# Substitutions in a minibinder against a nuclear transport factor 2 family protein

The target was a nuclear transport factor 2 family protein from Actinomycetes, possibly a single domain of it.

Target sequence: MAEVQTAYRELYEAMVAADTTRLDALLDESFTLTHMTGLVQPKRDWLAAIASGQMRYHATQEASVRVKVSGEQAQLVGQNHTDATIYGSHAVWPLQLTIDYAERGRQWIALNAVATTF

Starting binder sequence: MSAAERFADKLEMYEGLRLLYPALQREKARNVRELKEFVRRSGGGSTEEDRREFRRLQERVASREEMLASAAEPMAKLKAEMRELAAQ

Predicted structure:
Amino acid sequence: MAEVQTAYRELYEAMVAADTTRLDALLDESFTLTHMTGLVQPKRDWLAAIASGQMRYHATQEASVRVKVSGEQAQLVGQNHTDATIYGSHAVWPLQLTIDYAERGRQWIALNAVATTF
Amino acid sequence: MSAAERFADKLEMYEGLRLLYPALQREKARNVRELKEFVRRSGGGSTEEDRREFRRLQERVASREEMLASAAEPMAKLKAEMRELAAQ
Repeated sequence: MAEVQTAYRELYEAMVAADTTRLDALLDESFTLTHMTGLVQPKRDWLAAIASGQMRYHATQEASVRVKVSGEQAQLVGQNHTDATIYGSHAVWPLQLTIDYAERGRQWIALNAVATTF
Repeated sequence: MSAAERFADKLEMYEGLRLLYPALQREKARNVRELKEFVRRSGGGSTEEDRREFRRLQERVASREEMLASAAEPMAKLKAEMRELAAQ
């Protein structure tokens, strides 16, 4: 449980830092982000959007995190108030990420995430 | 970066906002509907738990209003920038 929460915080830290090398290591090669619009964004495209500044994460504050661990798999539901500029629109977004994790060696890797609001 | 490449980048951002804006409008409409239903059921907060829930629902509506408001100027700016690039 605590290890999956730590992986989630590391993911957000990398997002805020725009550290796409770090993000690449935290995400499965087939990772997708499903946006609240329903758009399914591949890992490559999400990291490119962060690198280009089309998606800028300035700061985040964790409101709630819940984790369910089942063997080498886990699902995390994280609710953060995230100060971000998304396609030029700057707001504090009440973002919920539902993330499926898999344990690989000593690390929890994000397989996919679904972004909704809360 | 060429003018064409800059235009394409701005078009991608603009199309992203064009998808996002109606999604936020639907979220707001849902949140407004939920708030109205809560008030109809409970009178708007007769217990401490009801008052907390009413505040939560109000905050959700206000949040979507803020997100919608934050997108209007960027959409207009992107359109103007694309128009300027197209004229070059």

All structures and binding changes described here were predicted by a computational model, and none was measured.

Trial 1. Arginine in place of Asp9, proline in place of Leu19 and glutamine in place of Met67 greatly reduced the binder's predicted binding. No reliable complex emerged. Asp9 and Leu19, in helix 1, had respectively grazed the target's Gln54 and rested on its Thr37, while Met67, in helix 2, had lain against its Trp93 and Pro94. Proline disrupts helices and glutamine is more polar than methionine, so either could have been responsible.

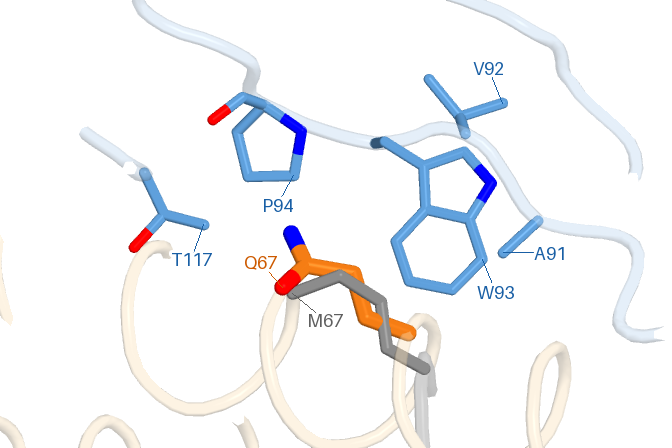
Glutamine in place of Met67, overlaid on the earlier pose near the target's Trp93 and Pro94, with the old side chain gray, the new one orange and target residues blue. Each close-up shows one of several predicted models, with close polar atoms joined by dashes; the text goes by what most predictions agree on, which may be fewer bonds.

Trial 2. Threonine in place of Ala71, in helix 2, was predicted to be advantageous. Alanine had only brushed the target's strand residue Ser89, whereas threonine formed a hydrogen bond to it, and the binder's Pro74 also settled against that serine. A small hydroxyl-bearing side chain seemed well matched to this polar partner. The variant became the best design so far.

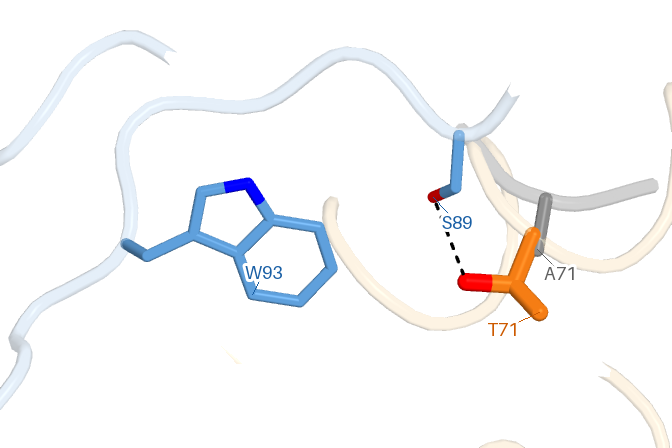
Threonine in place of Ala71, with the target's Ser89 and Trp93.

Trial 3. With phenylalanine in place of Leu24, histidine in place of Arg64 and asparagine in place of Pro74, predicted binding was sharply reduced. Leu24 had touched the target's Met36 and Trp93, Arg64 had hydrogen-bonded to its Thr117 and the backbone of Phe118, and Pro74 had rested on its Gly88 and Ser89. The variant could not be placed with confidence, leaving the cause unresolved.

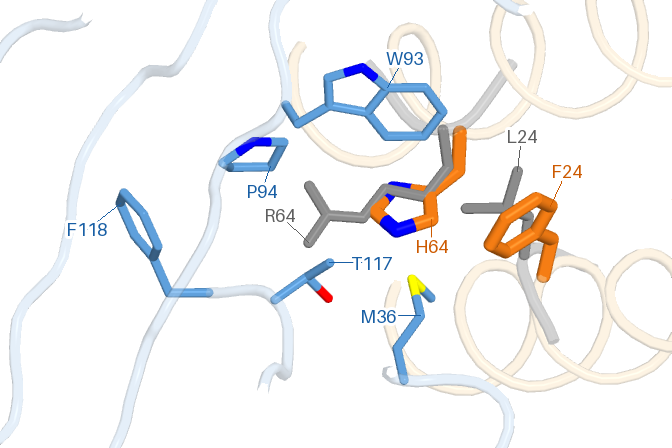
Phenylalanine in place of Leu24 and histidine in place of Arg64, overlaid on the earlier pose near the target's Met36, Trp93, Thr117 and Phe118.

Trial 4. Aspartate in place of Glu12 and phenylalanine in place of Arg64 left predicted binding essentially unchanged. Either acid at position 12 scarcely reached the target's Gln54. Phe64 gave up arginine's hydrogen bonds but leaned on the target's Thr117, which the binder's Glu27 no longer packed against. The pair was not kept.

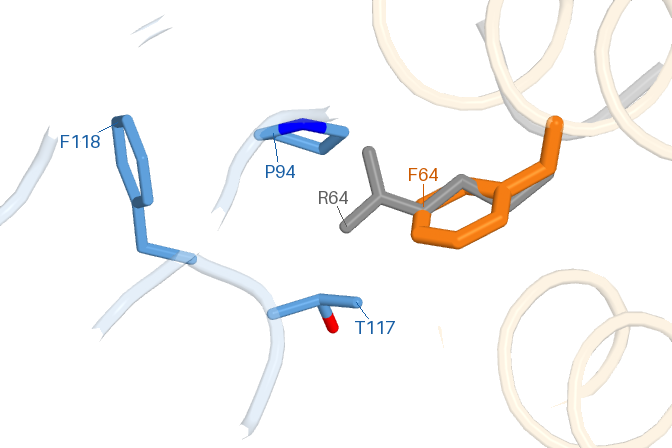
Phenylalanine in place of Arg64, with the target's Pro94, Thr117 and Phe118.

Trial 5. On its own, phenylalanine in place of Arg64 was predicted to be tolerated. The ring again lay against the target's Thr117. Either this packing made up for the lost hydrogen bonds, or those bonds to the end of the target chain had contributed little. With no gain, arginine stayed.

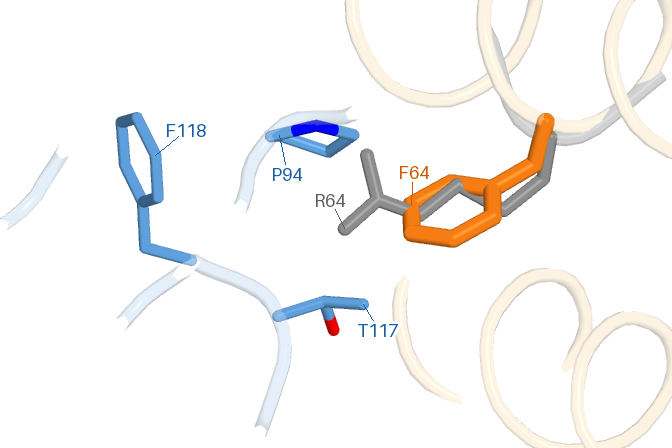
Phenylalanine in place of Arg64, beside the target's Thr117 and Phe118.

Trial 6. Predicted binding was about unchanged with glycine in place of Glu48 and phenylalanine in place of Arg64. Position 48, in helix 2, had no lasting contact with the target in either form, so glycine removed nothing from the interface. Phe64 behaved as before, and the binder's Glu27 lost its packing on the target's Thr117. Neither substitution was carried forward.

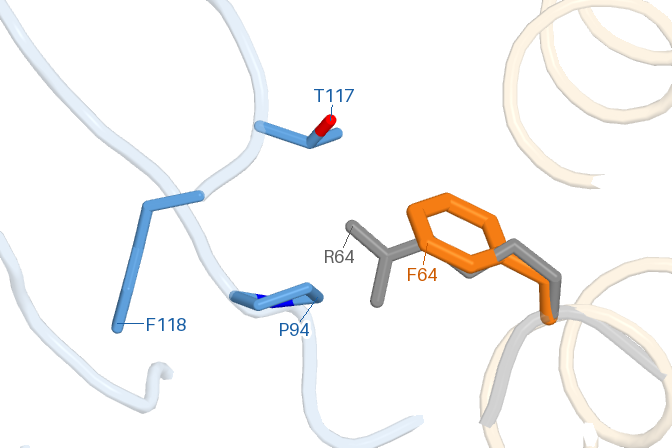
Phenylalanine in place of Arg64, shown with the target's Pro94, Thr117 and Phe118.

Trial 7. Phenylalanine in place of Met67 was predicted to be severely damaging. This single substitution left no dependable binding arrangement. Both residues are hydrophobic, so shape was the likelier problem: flexible methionine could mold itself to the target's Trp93 and Pro94 in a way that a broad, rigid ring perhaps could not.

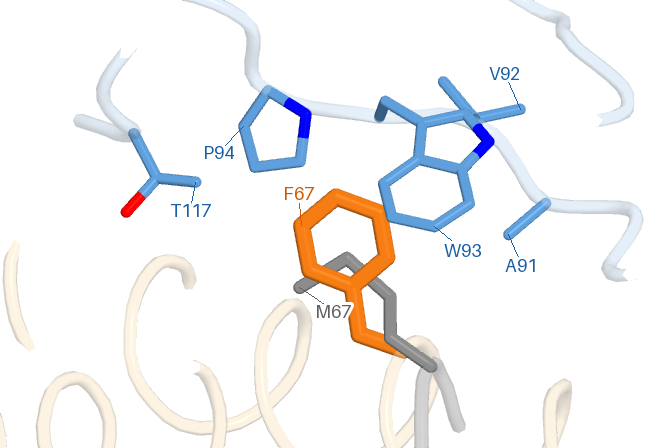
Phenylalanine in place of Met67, with the target's Val92, Trp93 and Pro94.

Trial 8. Asparagine in place of Glu12, together with histidine in place of Gly16, improved predicted binding. Asn12 formed a hydrogen bond to the target's Gln54, which glutamate had hardly reached, and His16 packed against its loop residue Tyr87, which glycine had only skimmed. Replacing glycine may also have steadied helix 1. The credit could not be divided, and both substitutions entered the best design so far.

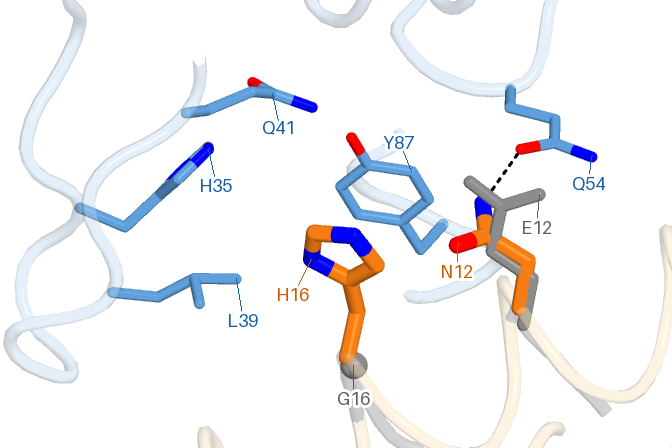
Histidine in place of Gly16 and asparagine in place of Glu12, with the target's Gln54 and Tyr87.

Trial 9. Valine in place of Asp9 and asparagine in place of His16 were predicted to be tolerated. A backbone hydrogen bond between position 9 and the target's Gln54 gave way to a glancing contact. Asn16 still lay against the target's Tyr87, suggesting that a ring was not essential there. The pair was set aside.

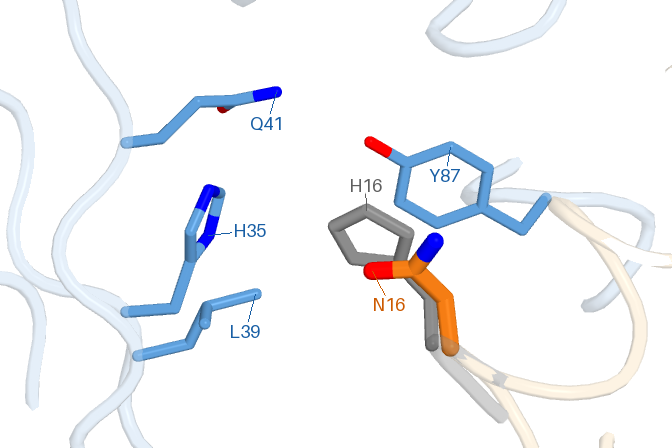
Asparagine in place of His16, with the target's His35, Leu39 and Tyr87.

Trial 10. Phenylalanine in place of Leu17, tyrosine in place of Met67 and tryptophan in place of Ser70 greatly reduced predicted binding. No trustworthy complex was obtained. Leu17 had rested on the target's Tyr87, and Ser70 had hydrogen-bonded to its Ser89 and the backbone of His90. All the replacements added bulk, but trial 7 suggested that a ring at position 67, beside the target's Trp93, could have been enough.

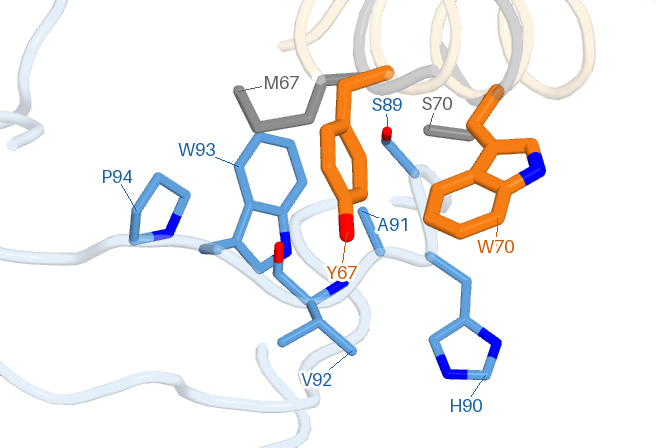
Tyrosine in place of Met67 and tryptophan in place of Ser70, overlaid on the earlier pose along the target's Ser89 to Pro94.

Trial 11. The combination of lysine in place of His16, isoleucine in place of Leu17 and asparagine in place of Leu20 was predicted to be highly damaging. The binder's position became uncertain. His16 and Leu17 had met the target's Tyr87, while Leu20 had spanned its Met36, Thr37 and Trp93. A polar amide in that largely hydrophobic patch was a plausible cause, though it was not tested alone.

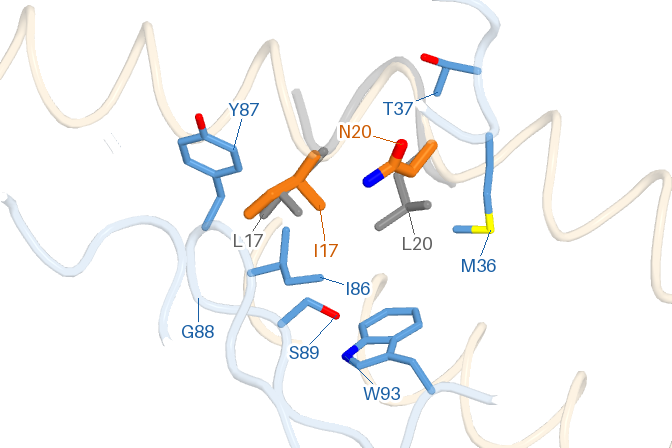
Asparagine in place of Leu20 and isoleucine in place of Leu17, with the target's Met36, Thr37, Tyr87 and Trp93.

Trial 12. Tyrosine in place of Leu24 reduced predicted binding by a wide margin. Leucine had touched the target's Trp93, and tyrosine reached its Met36 too, as did the binder's Glu27. However, the binder's Leu20 lost contact with Trp93. The larger ring may have crowded its neighbor away, showing how added contacts can accompany a poorer fit.

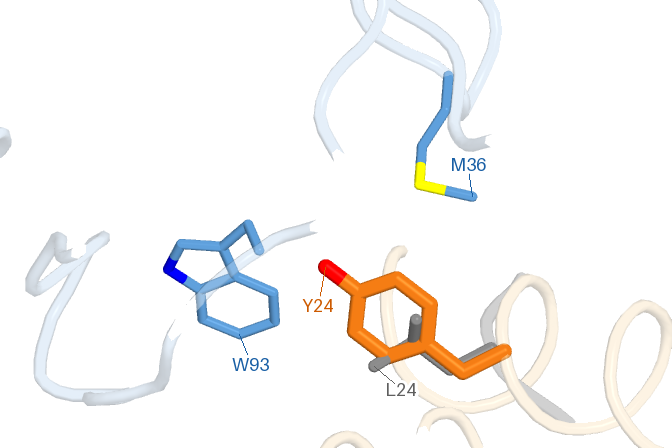
Tyrosine in place of Leu24, with the target's Met36 and Trp93.

Trial 13. Predicted binding was strongly reduced by leucine in place of His16, valine in place of Leu17 and lysine in place of Leu19. Positions 16 and 17 still met the target's Tyr87, but Lys19 only grazed its Thr37, whereas leucine had covered Thr37 and Leu39. The binder's Leu20 also left Thr37. Its Asn12 and Ser70 lost their hydrogen bonds to the target's Gln54 and His90, although Ser70 gained packing on Ser89. The disturbance thus appeared to spread across both helices.

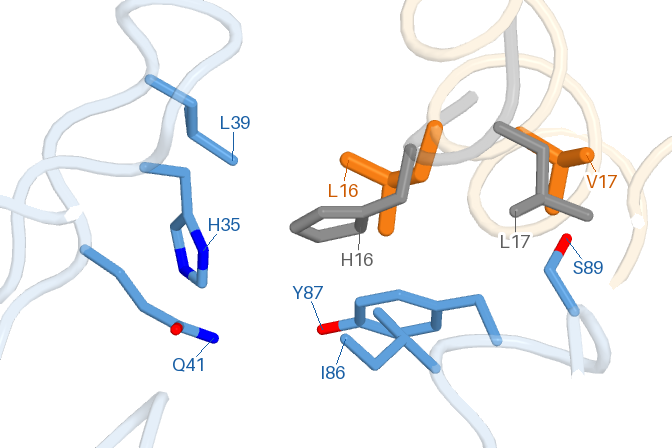
Leucine in place of His16 and valine in place of Leu17, with the target's Leu39, Ile86 and Tyr87.

Trial 14. Valine in place of Ala23, in helix 1, was predicted to be tolerated. Both side chains rested on the target's loop residue Thr37, while the binder's Leu24 lost touch with the target's Trp93. There seemed to be room for a slightly larger nonpolar group but no clear benefit, so alanine remained.

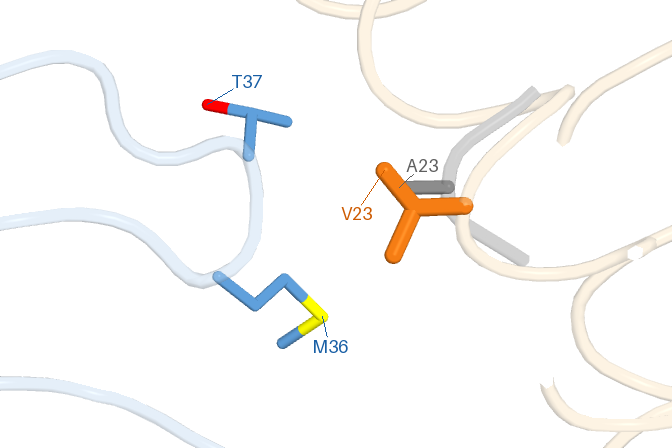
Valine in place of Ala23, with the target's Met36 and Thr37.

Trial 15. Serine in place of Asn12, asparagine in place of Leu19 and leucine in place of Ser63 were together predicted to be very damaging. The shorter Ser12 lost the hydrogen bond to the target's Gln54, and Asn19 kept contact with its Thr37 but not Leu39. The binder's Ala23, Leu24 and Glu27 also lost packing. Leu63 gained the target's Val92 and Pro94, and His16 reached its His35, but these gains apparently did not offset the loosening of helix 1.

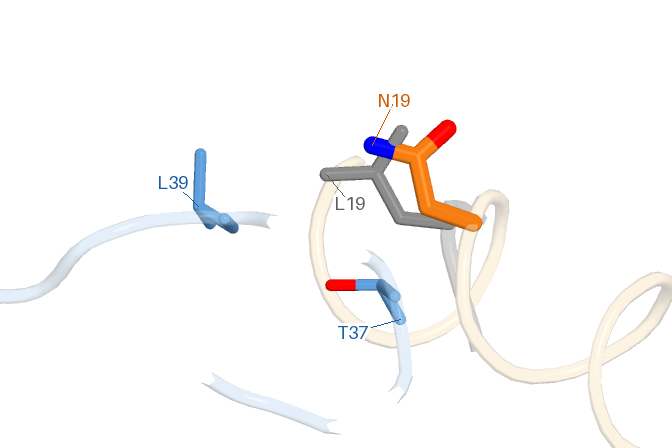
Asparagine in place of Leu19, with the target's Thr37 and Leu39.

Trial 16. Methionine in place of Leu17 and methionine in place of Arg60 greatly reduced predicted binding. Met17 kept contact with the target's Tyr87 and added Ser89, and the binder's His16 reached the target's Leu39. Position 60, in helix 2, only brushed the target's Phe118 before and after. These contacts did not explain the decline.

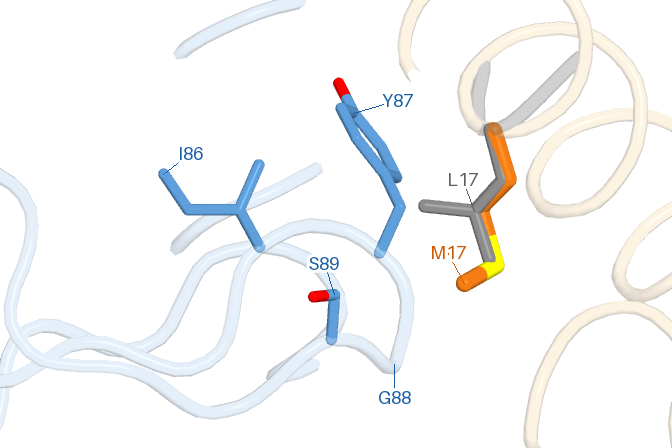
Methionine in place of Leu17, with the target's Ile86 to Ser89.

Trial 17. With valine in place of Asp9, valine in place of Ala23 and alanine in place of Pro74, predicted binding was improved. Val9 traded a backbone hydrogen bond for packing on the target's Gln54, Val23 stayed on its Thr37, and Ala74 retained its Gly88 and Ser89. The binder's Glu66 now packed on the target's Ala91 and hydrogen-bonded to the backbone of Val92, and Leu17 reached the target's Ser89. Leu24 left the target's Trp93, and Ser70 lost a backbone hydrogen bond to Ser89. Each valine had appeared earlier without benefit, so removing proline may have let helix 2 settle better, but that substitution was not isolated. All three were carried into the best design so far.

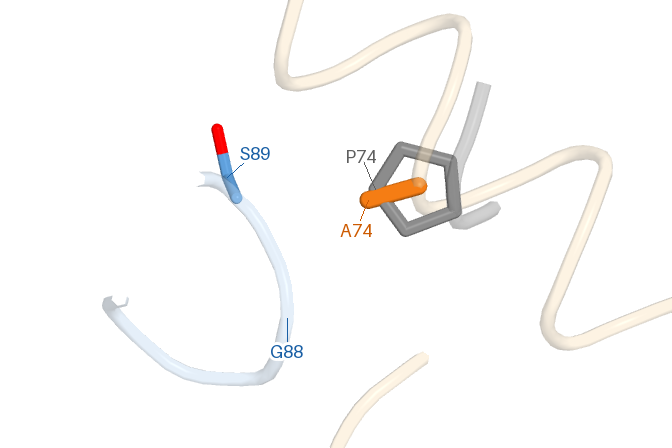
Alanine in place of Pro74, with the target's Gly88 and Ser89.

Trial 18. Phenylalanine in place of Leu19 and isoleucine in place of Leu20 left predicted binding roughly unchanged. Phe19 still rested on the target's Thr37, and Ile20 kept its Thr37 and Trp93 but lost Met36. The binder's Val23 picked up Met36 and Leu24 regained Trp93, while Glu27 lost packing on the target's Thr117. The patch seemed able to share its contacts among different hydrophobic side chains. Both leucines were retained.

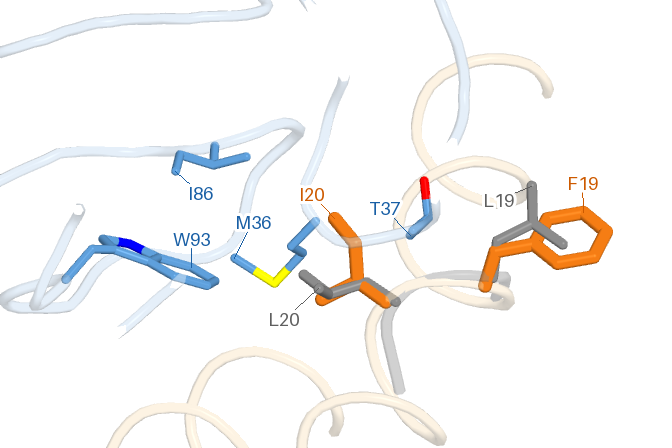
Isoleucine in place of Leu20 and phenylalanine in place of Leu19, with the target's Met36, Thr37 and Trp93.

Trial 19. Lysine in place of Asn31, threonine in place of Val32 and histidine in place of Arg64 were predicted to be tolerated. Lys31 gained a hydrogen bond to the target's Thr117 as the binder's Glu27 lost its hold there. His64 kept the bond to Thr117 but not to Phe118, and position 32 remained clear of the target. The binder's Val23 and Ser63 gained packing on the target's Met36 and Pro94, respectively. The exchanges apparently balanced, and none was kept.

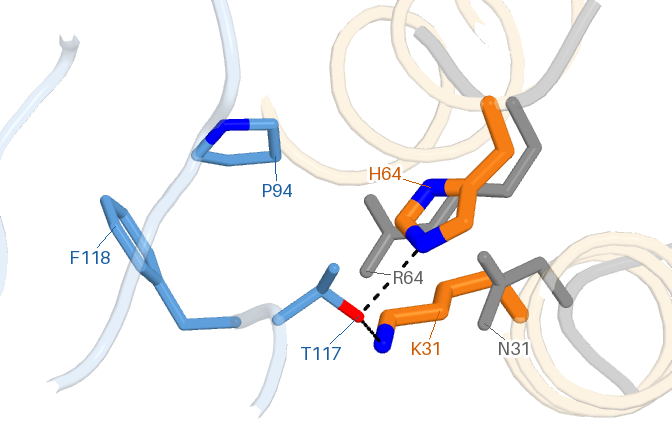
Histidine in place of Arg64 and lysine in place of Asn31, with the target's Pro94, Thr117 and Phe118.

The best design overall came from trial 17 and carried Val9, Asn12, His16, Val23, Thr71 and Ala74. Its interface was modelled with confidence, and its predicted binding was greatly improved over the start.

Final binder sequence: MSAAERFAVKLNMYEHLRLLYPVLQREKARNVRELKEFVRRSGGGSTEEDRREFRRLQERVASREEMLASTAEAMAKLKAEMRELAAQ

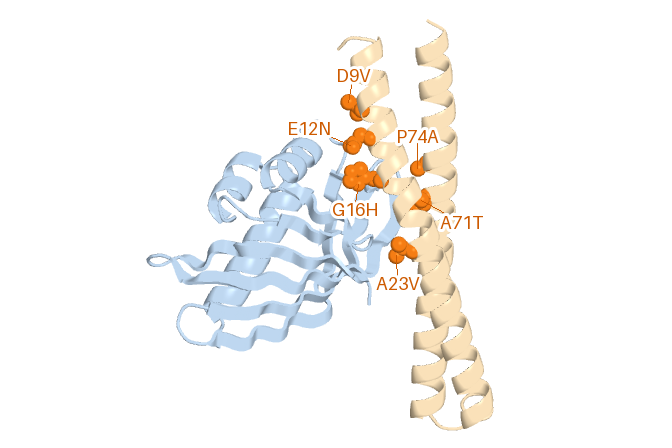
The whole final complex, with the target pale blue, the binder pale orange and side chains that differ from the start as orange spheres.

Against this target, the predictions favored a closely fitted hydrophobic center. Binder position 67 suited flexible methionine against the target's Trp93 and Pro94. Positions 19, 20 and 23 suited nonpolar side chains around its Thr37, with position 20 also reaching Met36 and Trp93. Met13, Leu17 and histidine or asparagine at position 16 covered the target's Tyr87.

Around this center, the favored designs had compact polar groups within reach of a partner: Asn12 for the target's Gln54, Ser70 for its His90 backbone and Thr71 for its Ser89. Val9 against the target's Gln54, Ala74 against its Gly88 and Ser89, and Glu66 along its Ala91 and Val92 completed the arrangement. Position 64, near the target's Thr117, accepted arginine, histidine or phenylalanine.

The predictions argued most directly against phenylalanine at position 67 and tyrosine at 24. Proline or polar residues at 19, asparagine at 20, tryptophan at 70 and replacements for Leu17 also appeared only in variants with much reduced predicted binding, although always alongside other substitutions.